# Tuning an antibody interface against the TrkA RCK C-terminal domain

The target was the RCK C-terminal domain of a Trk system potassium uptake protein TrkA homolog from Methanothermobacter thermautotrophicus. The binding site spanned several strands, the loops around them and a small piece of helix, mixing hydrophobic and charged side chains.

Target sequence: ADLIVLGHGDAEILDMEIRSSKVVGKRVGDVSPTDKYIIVAIYNNGDLIIPQPDMVLERGTKVSVLVKTDAVKEATRRFTG

The binder was an antibody Fv, made of the variable domains of a heavy chain (HC) and a light chain (LC).

Starting design: VH: QVQLVQSGAEVKKPGSSVKVSCKASGYTFTDYYIHWVRQAPGQGLEWIGYINPSNGNTEYNQKFKDKATITADESTNTAYMELSSLRSEDTAVYYCARGHFWLAYWGQGTLVTVSS VL: DIQMTQSPSTLSASVGDRVTITCSASSSVILVHWYQQKPGKAPKLLIYTTFYLQSGVPARFSGSGSGTEFTLTISSLQPDDFATYYCHQALILPYTFGQGTKVEVK

Computed backbone of the complex, before any changes:
């Protein structure tokens, strides 16, 4: 879903590549969800995978993150470094 | 220790208005949105809208856009919802709740009864 | 608007039963939240983001699902669990709740 069109003052979905040492190697459930951002999709070879708490985030993993508009910089730094 | 305390029950006549308050404590008021949710007698939950207290921005369910006005007063850590042009079908319990994506903290509810 | 339809609307169960409540969205919502409500009380958050138990919620509660189909499961129903349960989507405006599932004594 494209929340930017419908909920533009609320939250948006951003595509990111996992690169931050603070996140690489951690389980999805250990870094998400928070009050400000939620990992809502993980992509493996172009295939969308619904995130499960026990999945491990690898460097270079492509994700979609639902982010409150005022937390975009924080979320980007957290996941991409 | 997060707490949302709402104003007391109201009995109103059709055509009047009512303003419900929701006083927040135990956290930094501007860090979280305040949502309003209604529950008519014997019915389920309906989302009315929210306010971001840090900048006053609101979002409304279009069903309630001409009925409800949501405001916040940062100096008193209090959110308000005003219902205008009251009709009998506006009789419901109105809740405030704090959250962004999910609603972890709720006020106790305010019963608004609209009757002749 | 996204319609959230819960099944069943009413469920009769005994203490110790495994209870499953489903929530079906009219289009994809990715994730849902679950609330418990007892008469005269405000709703109480049980599960957020489909899978995660809110602090203080017993481990007998669990959630699953994705896309348009979600479930709340109580592995062994306790007396405190007789209540009405609501699913909630807060991804697409307007945010919407399911119509509720009342779990009552058999």
């Amino acid at each position: 879903a494209d929340l930017i069109v419908l909920g533009h003052g609320d939250a948006e979905i951003l595509d990111m590549e996992i690169r931050s040492s603070k996140v690489v190697g951690k389980r999805v459930g250990d870094v998400s969800p928070t009050d400000k951002y939620i990992i809502v999709a993980i992509y493996n070879n172009g295939d969308l995978i619904i995130p499960q708490p026990d999945m491990v985030l690898e460097r270079g993993t492509k994700v979609s993150v639902l982010v409150k508009t005022d937390a975009v910089k924080e979320a980007t730094r957290r996941f991409t470094g | 220790q997060v707490q949302l305390v709402q104003s007391g029950a109201e009995v109103k006549k059709p055509g009047s208005s009512v303003k419900v308050s929701c006083k927040a404590s135990g956290y930094t008021f501007t860090d979280y949105y305040i949502h309003w949710v209604r529950q008519a007698p014997g019915q389920g939950l309906e989302w009315i809208g929210y306010i971001n207290p840090s900048n006053g921005n609101t979002e409304y369910n279009q069903k309630f856009k001409d009925k409800a006005t949501i405001t916040a007063d940062e100096s008193t850590n209090t959110a308000y919802m005003e219902l205008s042009s009251l009709r009998s079908e506006d009789t419901a319990v109105y809740y405030c709740a704090r959250g962004h994506f999910w609603l972890a903290y709720w006020g106790q509810g305010t019963l608004v009864t609209v009757s002749s | 608007d996204i319609q959230m339809t819960q099944s069943p609307s009413t469920l009769s169960a005994s203490v110790g039963d495994r209870v499953t409540i489903t929530c079906s969205a009219s289009s994809s919502v990715i994730l849902v939240h679950w609330y418990q409500q007892k008469p005269g009380k405000a709703p109480k958050l049980l599960i957020y983001t489909t899978f995660y138990l809110q602090s203080g919620v017993p481990a007998r509660f669990s959630g699953s699902g994705s896309g348009t189909e979600f479930t709340l499961t109580i592995s062994s129903l306790q007396p405190d669990d007789f209540a009405t349960y609501y699913c909630h989507q807060a991804l697409i405006l307007p945010y919407t709740f399911g119509q509720g599932t009342k779990v009552e004594v058999k």

Residues are numbered sequentially along each chain, and those without an HC or LC label belong to the target. All structures and outcomes here were computed, with the models judged at the binding interface, and none was measured. Each trial was made on the current lead, the best design up to that point, and compared with it.

## Trial 1: HC Y33G

HC Y33, in CDR-H1, only grazed D10 and K68 in the starting design. Removing its side chain with HC Y33G was predicted to be tolerated, and the current lead stayed in place.

Glycine kept no lasting contact, but HC N52 gained a hydrogen bond to D10 and HC H100 gained one to K68. The tyrosine probably contributed little, and these new bonds may have covered its loss.

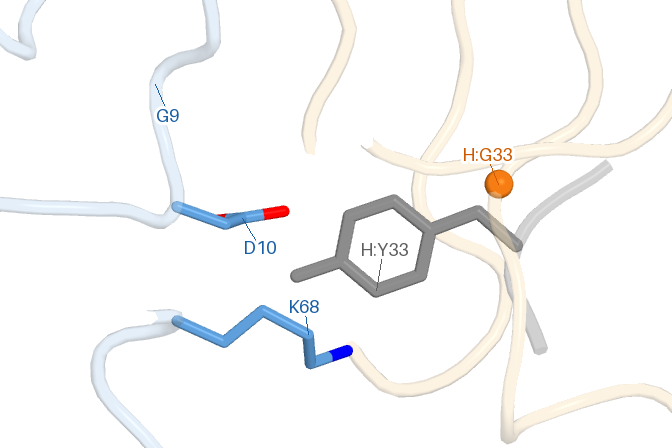
HC Y33G near target G9, D10 and K68, with the old side chain in gray, the new one in orange and target residues in blue. Throughout, dashed lines are the polar contacts of just the one model drawn; the text counts only contacts that most of the models share.

## Trial 2: HC F101Y

HC F101, in CDR-H3, lay against D35, K36, I38, L66 and K68. HC F101Y, which added only a hydroxyl to the ring, was predicted to impair binding and was dropped.

The tyrosine kept those neighbors and even formed hydrogen bonds to the backbone of K36 and K68, so the contacts alone did not explain the result. One possibility is that taking the hydroxyl out of water cost more than the bonds repaid.

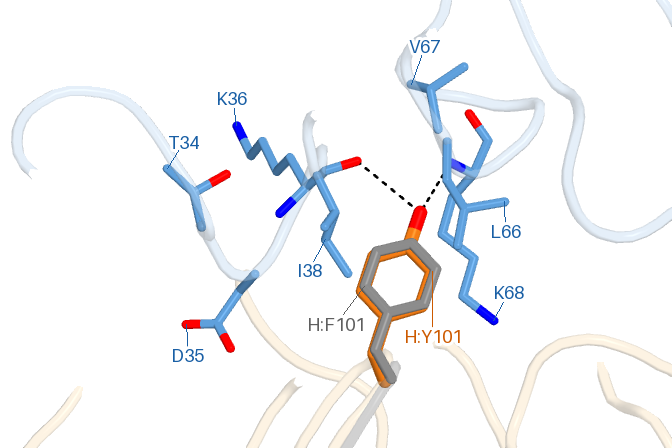
HC F101Y among target D35, K36, I38, L66 and K68.

## Trial 3: HC F101Y + LC Y95A

The same swap at HC F101, the ring beside I38 and L66, was paired with LC Y95A in CDR-L3, where the tyrosine hydrogen-bonded to D10. The modelled interface deteriorated, and neither swap was kept.

HC Y101 now touched A11, I38 and L66, having left D35, K36 and K68, while the alanine lost hold of D10. Since HC F101Y was already unfavorable alone, the cost of the missing D10 bond remained uncertain.

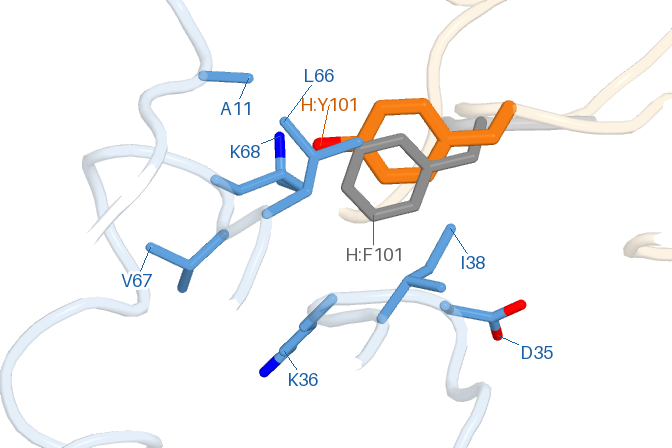
HC F101Y with target A11, D35, K36, I38, L66 and K68.

## Trial 4: HC Y32N + HC F101I

HC Y32, in CDR-H1, rested against D35 and hydrogen-bonded to it, while HC F101 covered the patch around I38 and L66. HC Y32N + HC F101I was predicted to destabilize the complex severely and was discarded.

The variant could not be placed reliably on the target. Asparagine has less reach than tyrosine, and isoleucine is hydrophobic but lacks a broad, flat face, so either swap could have undermined the fit.

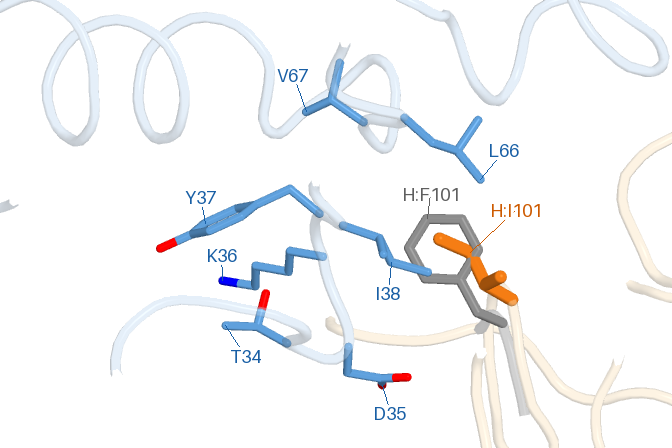
HC F101I near target D35, K36, I38 and L66.

## Trial 5: LC L31Y + LC Y52N

LC L31, in CDR-L1, touched I38, and LC Y52, in CDR-L2, lay across G29, P33 and P53. LC L31Y + LC Y52N left predicted binding essentially unchanged, so the current lead was retained.

The new tyrosine reached both I38 and V40, whereas the asparagine only brushed P33. Elsewhere, HC Y32 moved from D35 to K36, HC N52 bonded to D70, and the HC H100 backbone bonded to D35. Gains and losses may simply have balanced.

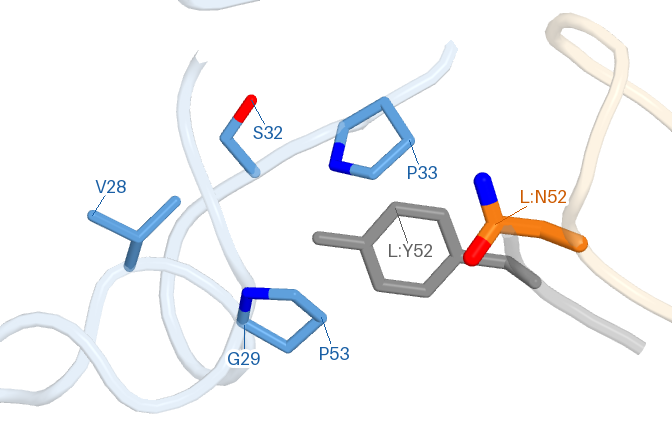
LC Y52N beside target G29, P33 and P53.

## Trial 6: HC Y50D + LC Y52T

HC Y50, in CDR-H2, leaned on D10 and hydrogen-bonded to it, and LC Y52 spanned G29, P33 and P53. With HC Y50D + LC Y52T, the design was predicted to bind more weakly and was set aside.

The aspartate bonded to H8 instead of D10, and the threonine held only P33. HC Y33 and HC E59 picked up H8, and HC F101 traded D35 for A11. A negative charge near D10 was a plausible liability, although the smaller side chain at LC 52 may have shared the blame.

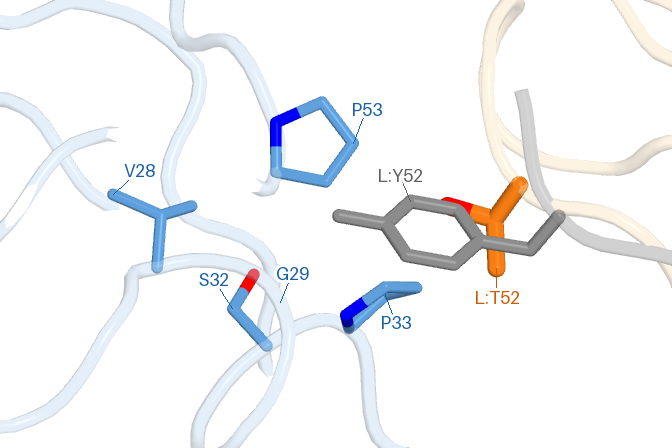
LC Y52T beside target G29, P33 and P53.

## Trial 7: HC F101D + LC L91Y

HC F101 and LC L91, the latter in CDR-L3, both contacted L66. HC F101D + LC L91Y was predicted to be highly damaging and went no further.

No dependable binding arrangement emerged. Aspartate probably suited the greasy I38 and L66 surface poorly, especially with acidic D35 nearby, but crowding by the larger tyrosine could not be excluded.

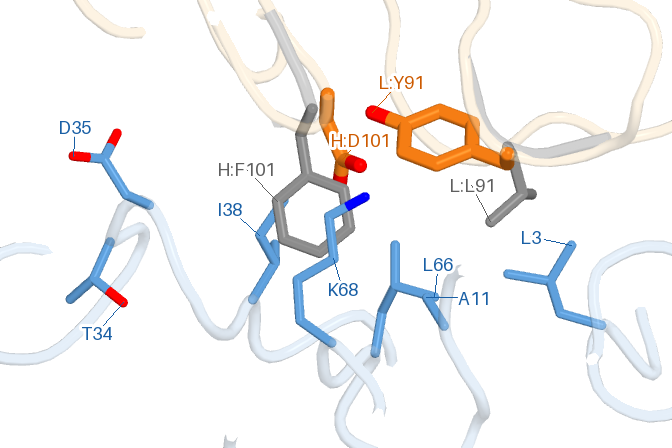
HC F101D + LC L91Y, laid onto the earlier design's pose, with target L3, D35, I38, L66 and K68.

## Trial 8: HC F101V + LC Y95M

HC F101V shrank the side chain facing I38 and L66, and LC Y95M removed a hydroxyl that bonded to D10. The modelled interface deteriorated sharply, leaving the current lead unchanged.

Again the antibody's position on the target was uncertain. Every non-aromatic replacement of HC F101 so far had ended this way, suggesting that the ring served as an anchor, though each had come with a second swap.

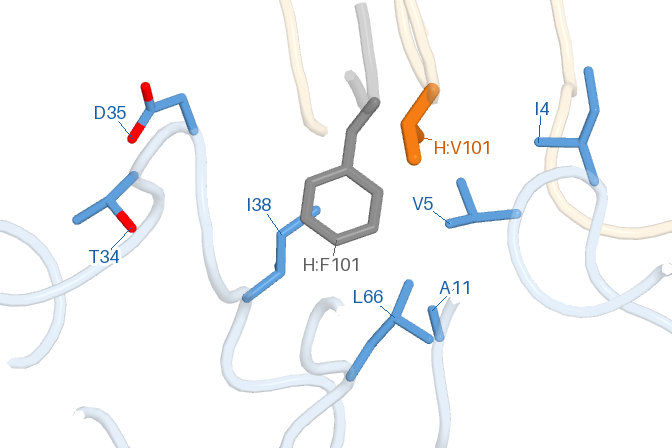
HC F101V near target A11, D35, I38 and L66.

## Trial 9: LC I30L + LC L93P

LC I30, in CDR-L1, touched V40, and LC L93, in CDR-L3, touched G7. LC I30L + LC L93P was predicted to be tolerated without offering an advantage, and it was not carried forward.

The new leucine left V40 and merely skimmed I13, while the proline settled against H8 and D10. HC Y32 lost D35, but HC H100 engaged D35 and K36, and HC N52 bonded to D70. The interface appeared to have exchanged contacts for others of similar worth.

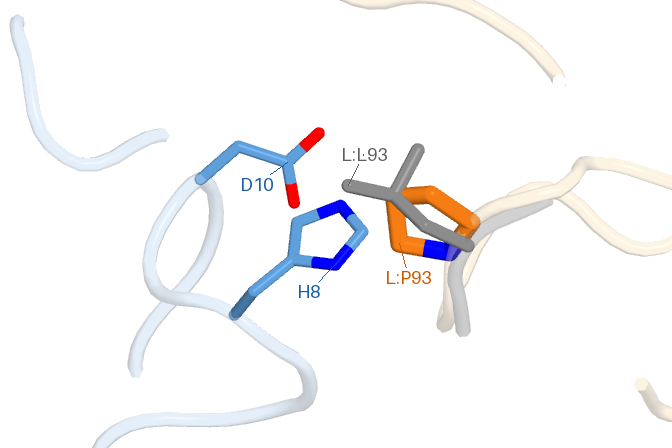
LC L93P with target H8 and D10, the old binder laid onto the new pose.

## Trial 10: HC Y50R + LC F51L

HC Y50 engaged D10, and LC F51, in CDR-L2, lay against Q52 and P53. HC Y50R + LC F51L was predicted to destabilize the complex and was rejected.

Arginine formed a salt bridge with D10, but leucine made only glancing contact with P51, Q52 and P53. Aromatic rings sit well against proline, so that loss may have outweighed the charge pair. Alternatively, the tyrosine ring at HC 50 may itself have mattered, since both acidic and basic replacements appeared in poorer designs.

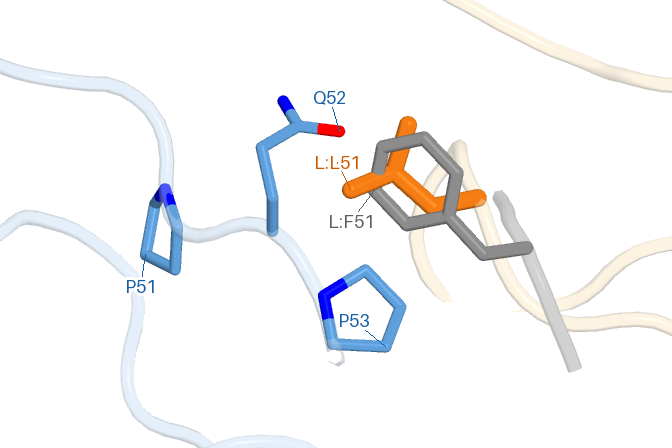
LC F51L next to target P51, Q52 and P53.

## Trial 11: HC H100T + LC V32L

HC H100, in CDR-H3, lightly touched D35, K36 and K68, while LC V32, in CDR-L1, had no regular contact with the target. HC H100T + LC V32L was predicted to be advantageous and became the current lead.

The threonine rested against K68, and the leucine stayed off the target. HC N52 and HC N55 gained hydrogen bonds to D10, and HC Y50 bonded to the G9 backbone, although HC F101 lost K36 and K68. The pair may have reseated the antibody so that CDR-H2 met the D10 loop better, but neither swap was tested alone.

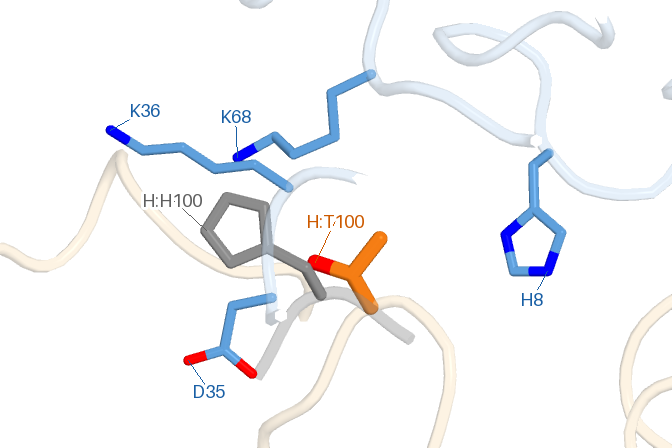
HC H100T near target D35, K36 and K68.

## Trial 12: HC D31N + LC T49L

In the current lead, the backbone of HC D31, in CDR-H1, bonded to K68, and LC T49, in CDR-L2, grazed P33 and I38. HC D31N + LC T49L was predicted to impair binding severely and was not kept.

The model gave no trustworthy placement from which to read contacts. Leucine may have been too bulky for the space beside P33, or removing a negative charge near K68 may have hurt.

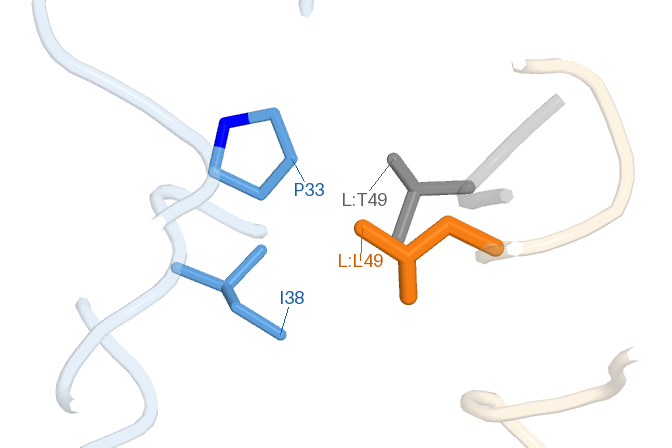
LC T49L beside target P33 and I38.

## Trial 13: HC N57D + LC I30Y

HC N57, in CDR-H2, hydrogen-bonded to D10, and LC I30 touched V40. The design carrying HC N57D + LC I30Y was predicted to bind much more weakly, so the current lead stood.

The tyrosine still reached V40, but the aspartate disengaged from the target. The bonds from HC N55 to D10 and from the LC A90 backbone to H8 also disappeared. Asparagine can donate a hydrogen bond to a carboxylate, whereas aspartate repels one, making HC N57D the likelier, though unproven, cause.

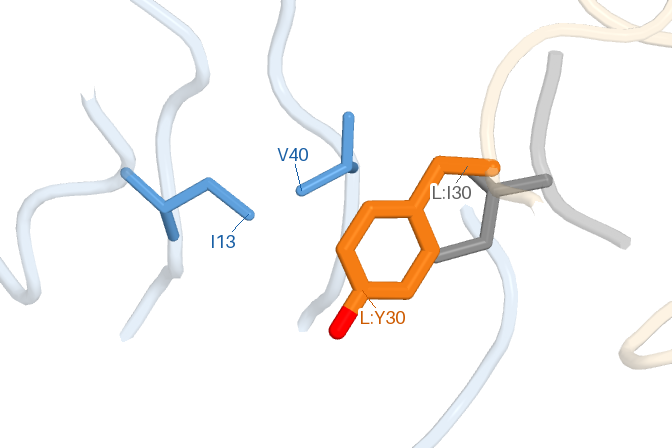
LC I30Y with target I13 and V40.

## Trial 14: HC Y33W

HC Y33 now made only faint contact with H8, D10 and A11. With the single swap HC Y33W, the modelled interface improved, and this design took over as the current lead.

Tryptophan pressed against L6 and D10. HC Y50 switched from the G9 backbone to D10, and HC N57 bonded to the H8 backbone, while HC F101 and LC A90 lost H8. The larger ring probably filled space that tyrosine had used poorly, which would also explain why glycine had cost so little.

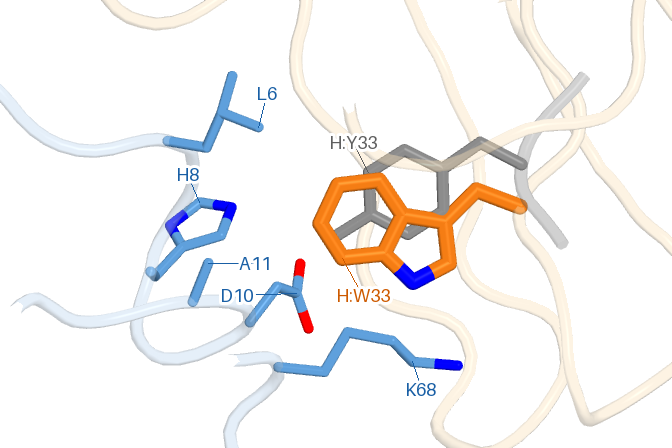
HC Y33W with target L6, H8, D10 and A11.

## Trial 15: LC V29L + LC I30L

In CDR-L1, LC V29 had no persistent target contact, and LC I30 touched L3 and V40. LC V29L + LC I30L was predicted to stabilize the complex, and both swaps entered the current lead.

LC L29 stayed off the target, but LC L30 nestled among L3, I4, V40 and L48. HC F101 added V67, LC F51 added I50, and LC L91 moved from L66 to I4. Fuller hydrophobic packing was the likely benefit. LC I30L had been part of a neutral pair in trial 9, so any gain from it seemed to depend on its surroundings.

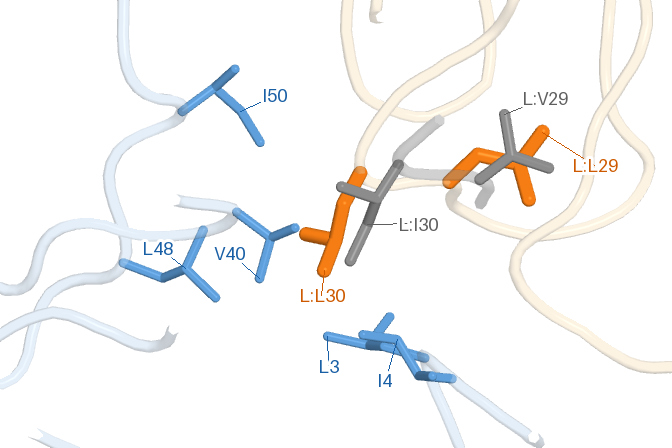
LC V29L + LC I30L near target L3, I4, V40 and L48.

## Trial 16: HC W102T + LC F51Q

HC W102, in CDR-H3, covered P33, T34 and I38, and LC F51 lay along I50, Q52 and P53. HC W102T + LC F51Q was predicted to be very damaging and was discarded.

No credible bound arrangement was found. Both swaps replaced an aromatic ring with a smaller polar side chain on a proline-containing surface, and either loss might have been decisive.

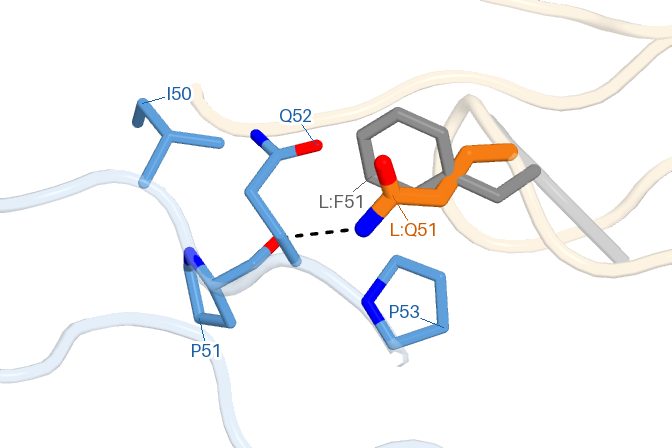
LC F51Q beside target I50, P51, Q52 and P53.

## The final design

The best design came from trial 15 and carried HC Y33W + HC H100T + LC V29L + LC I30L + LC V32L. Its interface was modelled with confidence, and it was predicted to bind far more tightly than the starting design.

Final design: VH: QVQLVQSGAEVKKPGSSVKVSCKASGYTFTDYWIHWVRQAPGQGLEWIGYINPSNGNTEYNQKFKDKATITADESTNTAYMELSSLRSEDTAVYYCARGTFWLAYWGQGTLVTVSS VL: DIQMTQSPSTLSASVGDRVTITCSASSSLLLLHWYQQKPGKAPKLLIYTTFYLQSGVPARFSGSGSGTEFTLTISSLQPDDFATYYCHQALILPYTFGQGTKVEVK

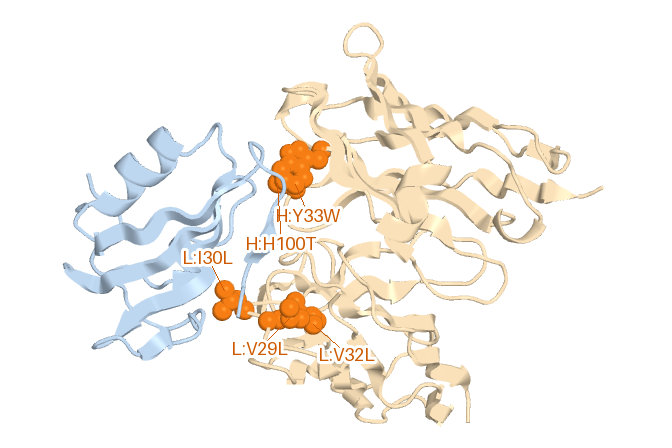
The whole final complex, with the target in pale blue, the binder in pale orange and side chains that differ from the start as orange spheres.

## What this target wants from a binder

The predictions favored phenylalanine at HC 101, against I38 and L66, where even an added hydroxyl was unfavorable. They also supported keeping aromatic rings at HC W102 and LC F51, over P33 and P53 respectively, although that evidence came from paired swaps.

Around D10, they favored a large ring at HC 33 and neutral hydrogen-bond donors at HC Y50, HC N52, HC N55 and HC N57. A compact threonine at HC 100, beside K68, belonged to a favorable pair.

The hydrophobic patch of L3, I4, V40 and L48 was well served by LC L30, with leucines at LC 29 and LC 32 possibly shaping the loop. Nearby, LC L91 and LC L93 formed backbone hydrogen bonds with V5 in the final model.

Overall, the predictions argued against placing acidic side chains near D10, shrinking the central aromatic residues, or assuming that a new hydrogen bond or salt bridge guarantees a better interface.